Researcher: A phenylalanine sits on a strand amid the site we are considering on glycine cleavage system protein H, from an unclassified Hahella. The binder is a 70-residue miniprotein.

The target sequence is: MSGTLSTLKYYSCHEWVRILASFAIVGVTEFVSGLKGAIKLSCDVDYNKVYVTGEQIGTLETQSGEALPFYIPVSGYIVAVNNHPSIDAGNPYGDGWLLIVKILEESDIAKLMTELEYDKTFRHTPMFAYA

The starting binder is: MSAVERIIELLKAYEFITPEEAEEMREALSSLDLSDIEEEISSISPSDPDKPKFRELLRKIMEMIAKALQ

Backbone model:
Amino acid sequence: MSGTLSTLKYYSCHEWVRILASFAIVGVTEFVSGLKGAIKLSCDVDYNKVYVTGEQIGTLETQSGEALPFYIPVSGYIVAVNNHPSIDAGNPYGDGWLLIVKILEESDIAKLMTELEYDKTFRHTPMFAYA
Amino acid sequence: MSAVERIIELLKAYEFITPEEAEEMREALSSLDLSDIEEEISSISPSDPDKPKFRELLRKIMEMIAKALQ
């Protein structure tokens, strides 16, 4: 069951996206959580607003004190924000989800990266290669 | 009626999914242990115009799905 619900897709800034029906479950990959420590999303979401792909939802606060921007990967309205993500090094994809979106533009799904495309981008983006 | 079919009815009634999307959602829900939220599911009317209880329930359901997909 778990392997048949969705194949992971990816978006800029090391975001993973899992598509289920009209919903997108979004978080950050172990590249962020494994290198930066625990992650907390600081945001003030308007649950009645339609967000557009690439719009900044808030900031991710790392244990090192860095603030990283967090962007909505697909256009839609926000269903949930995870106030207490468990983004430990070993489990960023389950309890580490940050955002759930009701997708309004299905064409945005086709623009998300596959795992292979994401891996190519990561291997050519050295900013996290040594940390 | 099963908890899974009740959730599907609510999702359709509140226009979160189309009938075509129901099959994928039913599959995702069928693997979950919904026993902890069965009373909450039963308490929500498909005719509630404000949807506040359903939005809270949806968050819990999507959390359970996200955990199951690990």
């Amino acid at each position: 069951m778990s392997g048949t619900l969705s194949t992971l897709k990816y978006y800029s800034c090391h975001e993973w996206v899992r598509i289920l029906a009209s919903f997108a479950i979004v978080g950050v990959t172990e590249f962020v959580s494994g290198l930066k420590g625990a992650i907390k999303l600081s945001c003030d979401v308007d649950y009645n607003k339609v967000y557009v792909t690439g719009e900044q939802i808030g900031t991710l606060e790392t244990q090192s004190g860095e603030a990283l921007p967090f962007y909505i990967p697909v256009s839609g309205y926000i269903v949930a924000v995870n106030n207490h993500p468990s983004i430990d090094a070993g489990n960023p994809y389950g309890d580490g989800w940050l955002l759930i979106v009701k997708i309004l533009e299905e064409s945005d799904i086709a623009k998300l990266m596959t795992e292979l495309e994401y891996d190519k981008t990561f291997r050519h983006t050295p900013m996290f290669a040594y940390a | 009626m099963s908890a899974v079919e009740r959730i599907i009815e609510l999702l359709k009634a509140y226009e979160f999914i189309t009938p075509e999307e129901a099959e994928e959602m039913r599959e995702a829900l069928s693997s979950l242990d919904l026993s902890d939220i069965e009373e909450e599911i039963s308490s929500i009317s498909p005719s509630d115009p404000d949807k506040p209880k359903f939005r809270e329930l949806l968050r819990k359901i999507m959390e359970m799905i996200a955990k199951a997909l690990q």

Modeller: That is the target's F23, in a hydrophobic patch with L20, I25, V79 and I100, facing the binder's second and fourth helices. Every structure and outcome here is a computed prediction, not a laboratory measurement.

Researcher: The binder's L58, in helix 4, rests against the target's F23 and V79. Is L58F predicted to be deleterious to binding?

Modeller: Yes, deleterious. The phenylalanine meets the same partners, so its larger, flat ring probably fits there less well than leucine. The starting design remains the incumbent, our best so far.

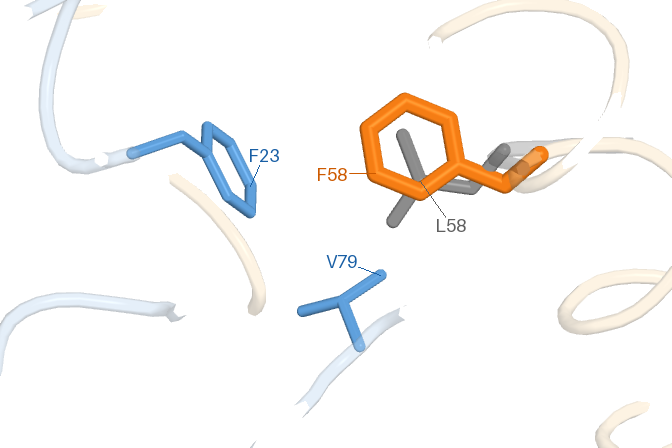
L58F beside the target's F23 and V79, with the old side chain gray, the new one orange and target residues blue. Dashes in these pictures mark polar contacts in a single prediction; the text follows the consensus of the predictions, so the two can differ.

Researcher: The binder's I65, also in helix 4, lies against the target's L20. Does I65P improve predicted binding over the incumbent?

Modeller: No, it declines sharply, and the mutant has no reliable docked position. Proline lacks a backbone amide hydrogen and probably disrupts this interface helix.

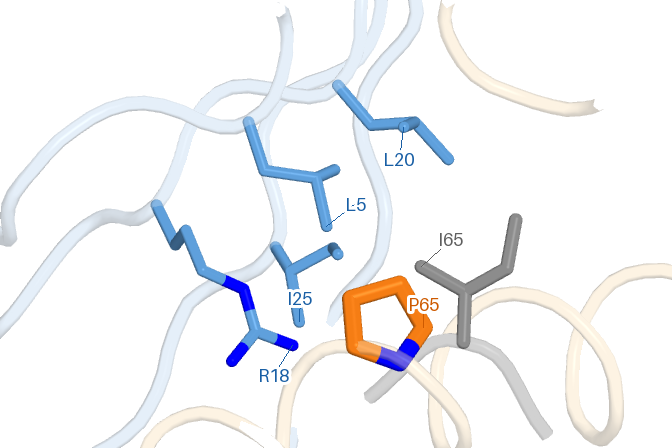
I65P with the target's L5, R18, L20 and I25.

Researcher: E15, in a binder loop, only grazes the target's K102. Does E15A show enhanced affinity in the model?

Modeller: No, it is greatly diminished, and the complex cannot be placed with confidence. So marginal a contact hardly explains that, though the glutamate may attract the lysine or stabilize its own loop.

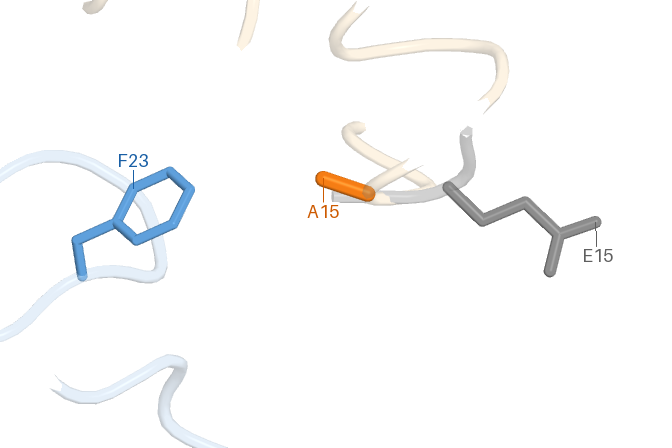
E15A, laid onto the earlier design's pose, with the target's F23.

Researcher: L11, in the binder's first helix, just brushes the target's F23. Would you expect L11M to loosen the binder's hold?

Modeller: No, I expect it to tighten, and this mutant becomes the incumbent. The methionine has no consistent target contact, but the binder's R55 gains hydrogen bonds to the target's N48 and the backbone of Y47. The benefit may be indirect, through packing within the binder.

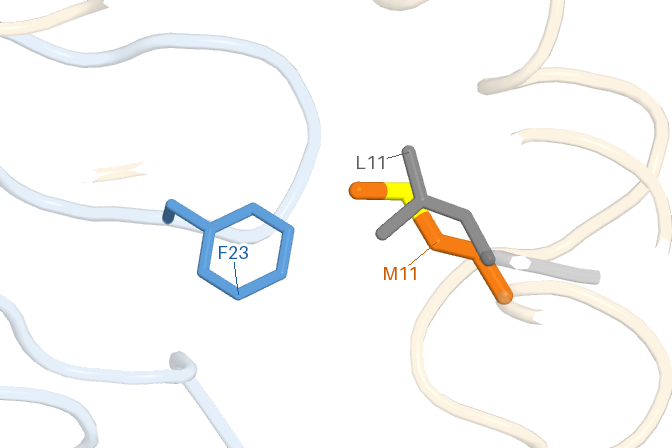
L11M with the target's F23.

Researcher: R59, in the binder's fourth helix, leans on the target's A80. Is complex formation predicted to be favoured or disfavoured by R59H?

Modeller: Strongly disfavoured. Histidine still reaches A80, but the binder's L58 loses the target's F23, and its M62 loses V79. A short, mostly neutral ring in place of a long, flexible cation seems to unsettle the neighbouring packing.

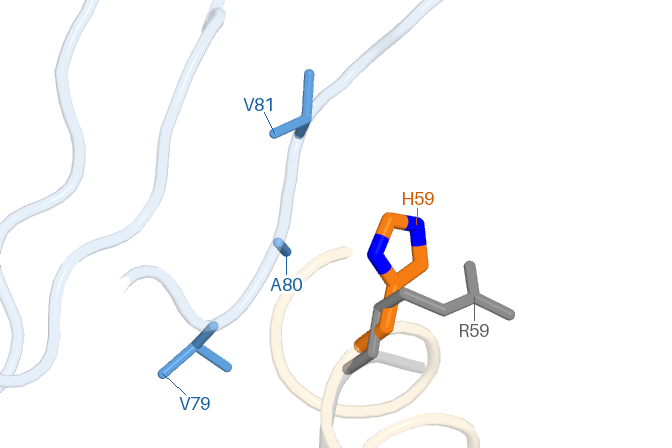
R59H with the target's V79, A80 and V81.

Researcher: The binder's M25, in helix 2, contacts the target's L20 and F23. Is M25L worse at binding than the incumbent in the predictions?

Modeller: Yes, much worse. Leucine gives up both partners and meets the target's A21 instead. Hydrophobicity alone appears insufficient: reaching F23 probably takes methionine's longer, unbranched chain.

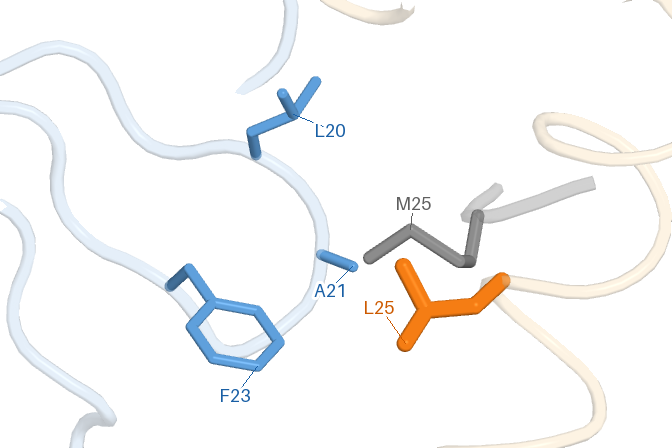
M25L with the target's L20, A21 and F23.

Researcher: A66, in the binder's fourth helix, nestles against the target's I25 and W97. Is A66D deleterious to modelled binding?

Modeller: Yes, severely. Aspartate keeps I25 and forms a salt bridge with the target's R18, but it loses W97 and the binder shifts. The new ion pair apparently cannot repay the cost of putting a charge against a hydrophobic surface.

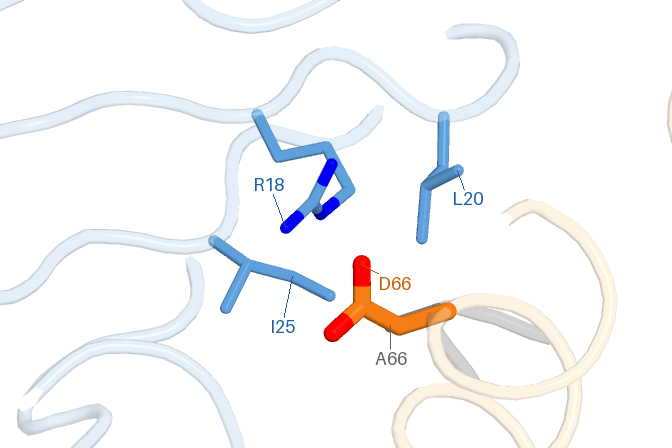
A66D, with the old binder laid onto the new pose, beside the target's R18, L20 and I25.

Researcher: On that same helix, E63 touches the target's A80 and W97. Does E63W improve predicted binding?

Modeller: No, it falls a long way. The tryptophan contacts the target's D95 and W97 but leaves A80, and the binder's R55 loses its hydrogen bond to Y47. The bulky ring may disturb how the whole helix sits.

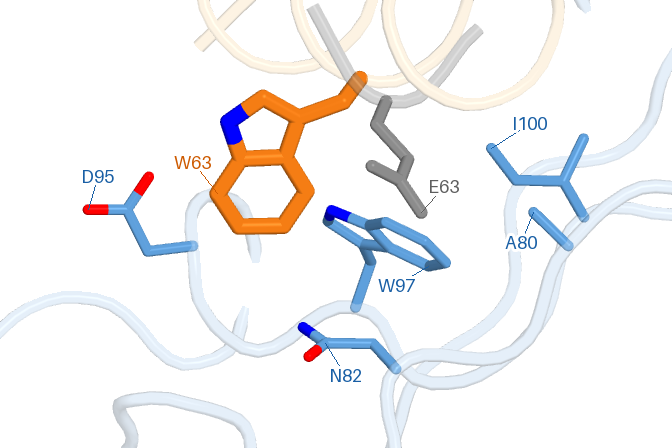
E63W with the target's A80, N82, D95, W97 and I100.

Researcher: The binder's E24, in helix 2, lies on the target's L20 and hydrogen-bonds to the backbone of A21. Does E24R have enhanced computed affinity?

Modeller: No, diminished. Arginine contacts the target's L5 and L20, but the hydrogen bond disappears. A carboxylate can accept a bond from a backbone amide and arginine's side chain cannot, which may explain the decline.

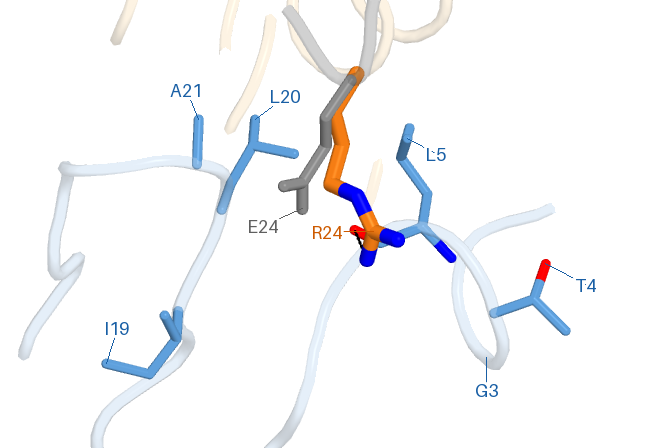
E24R with the target's T4, L5, L20 and A21.

Researcher: E21, also in the binder's second helix, touches the target's A21 and S22, and in the starting model lies near its E106. Would you expect E21Q to loosen the hold?

Modeller: No, the predicted hold tightens, making this the incumbent, with L11M retained. Glutamine keeps both contacts with much the same shape, so relief of repulsion from E106 is a plausible reason. The binder's R55 loses its bond to N48, which therefore looks dispensable.

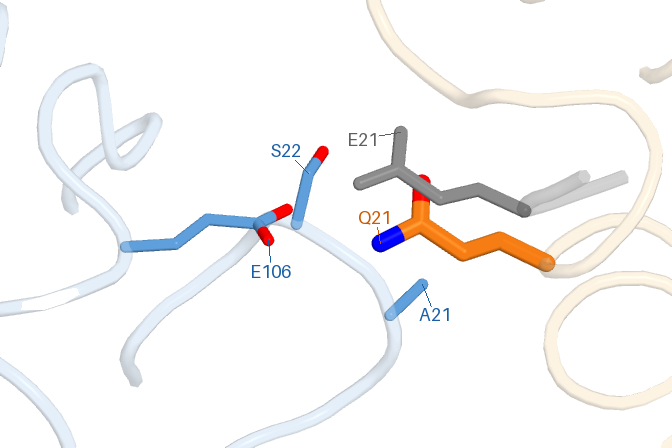
E21Q with the target's A21, S22 and E106.

Researcher: L69, near the end of the binder's fourth helix, rests on the target's R18. Does the model favour or disfavour complex formation with L69A?

Modeller: It is disfavoured. Alanine scarcely reaches R18, and the binder's R55 loses contact with the target's Y47 and Y77. Leucine's bulk probably helps seat this end of the helix.

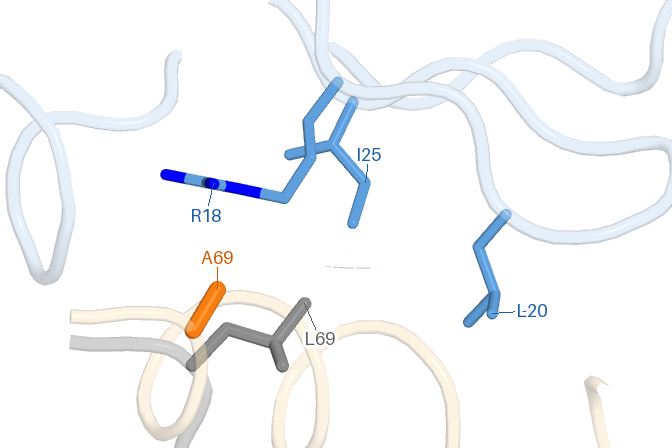
L69A with the target's R18, L20 and I25.

Researcher: The binder's I7, in helix 1, makes no lasting contact with the target. Is I7V predicted to bind worse than the incumbent?

Modeller: No, it is equivalent. Valine also stays clear of the target, and the binder seems to tolerate this small trim. The incumbent keeps isoleucine.

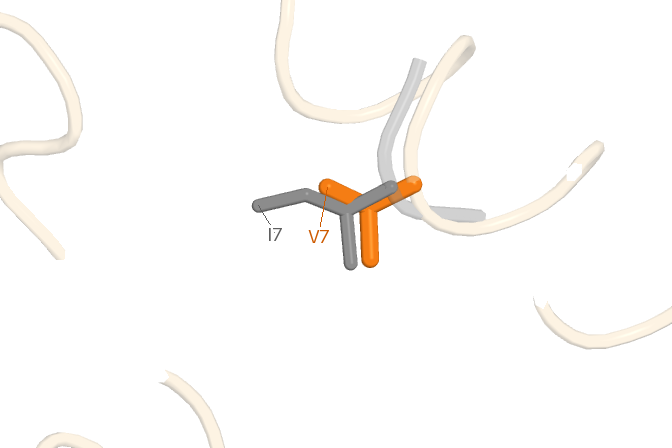
I7V, with no target residue close enough to be drawn.

Researcher: P19, in the binder's second helix, has no regular target partner either. Is P19E deleterious in the predictions?

Modeller: No, it is neutral. The glutamate stays off the interface, and although the binder's Q21 gains a hydrogen bond to the target's E106, that brings no evident benefit. The edit is not carried forward.

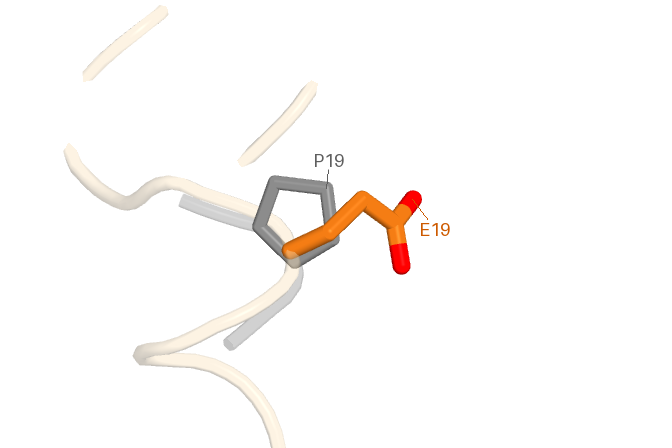
P19E, with no target residue near enough to show.

Researcher: The binder's A28, further along helix 2, sits against the target's L20. Does A28Y improve modelled binding over the incumbent?

Modeller: No, it declines steeply. Tyrosine still touches L20, but the binder's E24 loses that contact, and its R55 loses the bond to Y47. There is probably too little room for a ring.

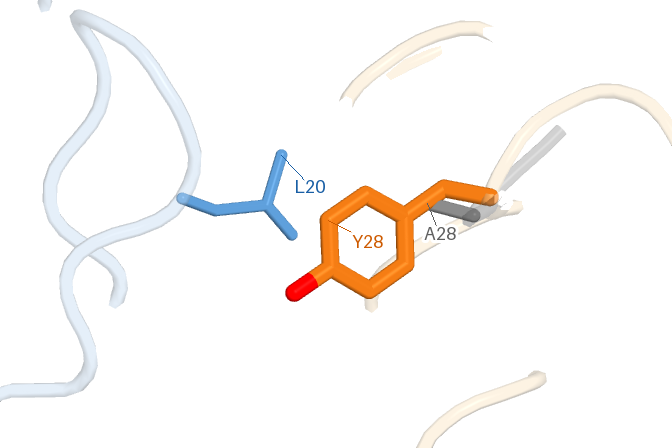
A28Y with the target's L20.

Researcher: F16, in a binder loop, lies against the target's Y77 and K102, while its backbone hydrogen-bonds to S22. Does F16A show enhanced predicted affinity?

Modeller: Yes, enhanced, and it joins L11M and E21Q in the incumbent. Alanine keeps the backbone bond and drops the side-chain packing. With nothing gained, the contacts do not explain the improvement; perhaps the ring crowds the loop.

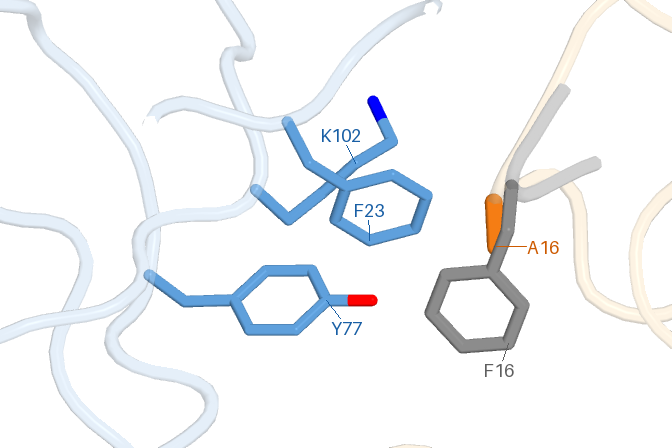
F16A with the target's F23, Y77 and K102.

Researcher: The binder's Q21 touches the target's A21 and S22. Would you expect Q21M to loosen the hold?

Modeller: No, the predicted hold is about the same, so glutamine stays. Methionine keeps the same partners. That both uncharged residues do similarly well suggests that shedding glutamate's charge matters more than having an amide.

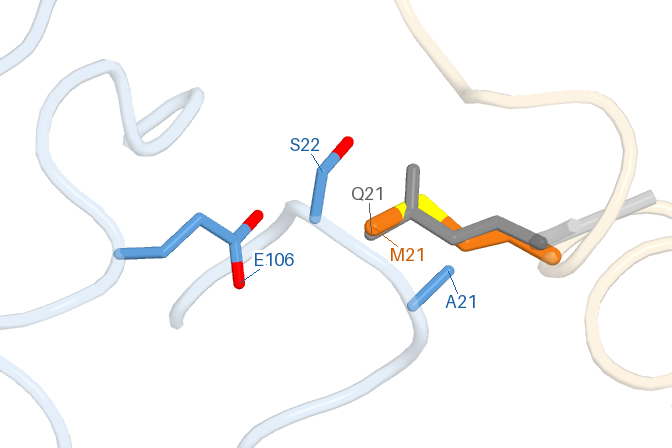
Q21M with the target's A21, S22 and E106.

Researcher: Which design is best overall?

Modeller: The one carrying L11M, F16A and E21Q. It is predicted to bind far better than the start, and its interface is modelled with confidence.

Its sequence is: MSAVERIIELMKAYEAITPEQAEEMREALSSLDLSDIEEEISSISPSDPDKPKFRELLRKIMEMIAKALQ

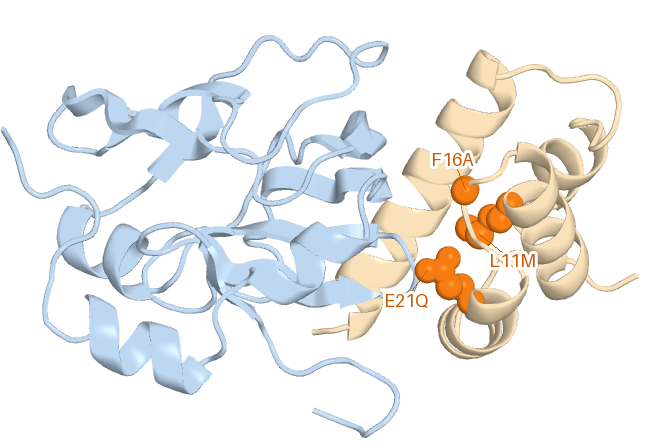
The whole final complex, with the target pale blue, the binder pale orange and side chains that differ from the start as orange spheres.

Researcher: What does this target want from a binder?

Modeller: The predictions favour closely fitted hydrophobic side chains over its strands. The binder's M25, L58 and M62 gather around the target's F23, while I65 and the small A28 cover L20. A66 suits I25 and W97, and position 69 prefers leucine to alanine. M62 is never varied, so its role rests on contacts alone.

Around that core, they favour the binder's E24 bonding to the backbone of the target's A21, R59 and E63 beside A80, and an uncharged residue at position 21, near the target's E106. The binder's loop does best with E15 kept and alanine at 16, whose backbone bonds to the target's S22. Methionine at 11 seems to help indirectly.

They argue against proline within helix 4, a charge at 66, branching at 25, and rings at 28, 58, 59 or 63. At this site, a side chain's fit appears to count for more than its bulk.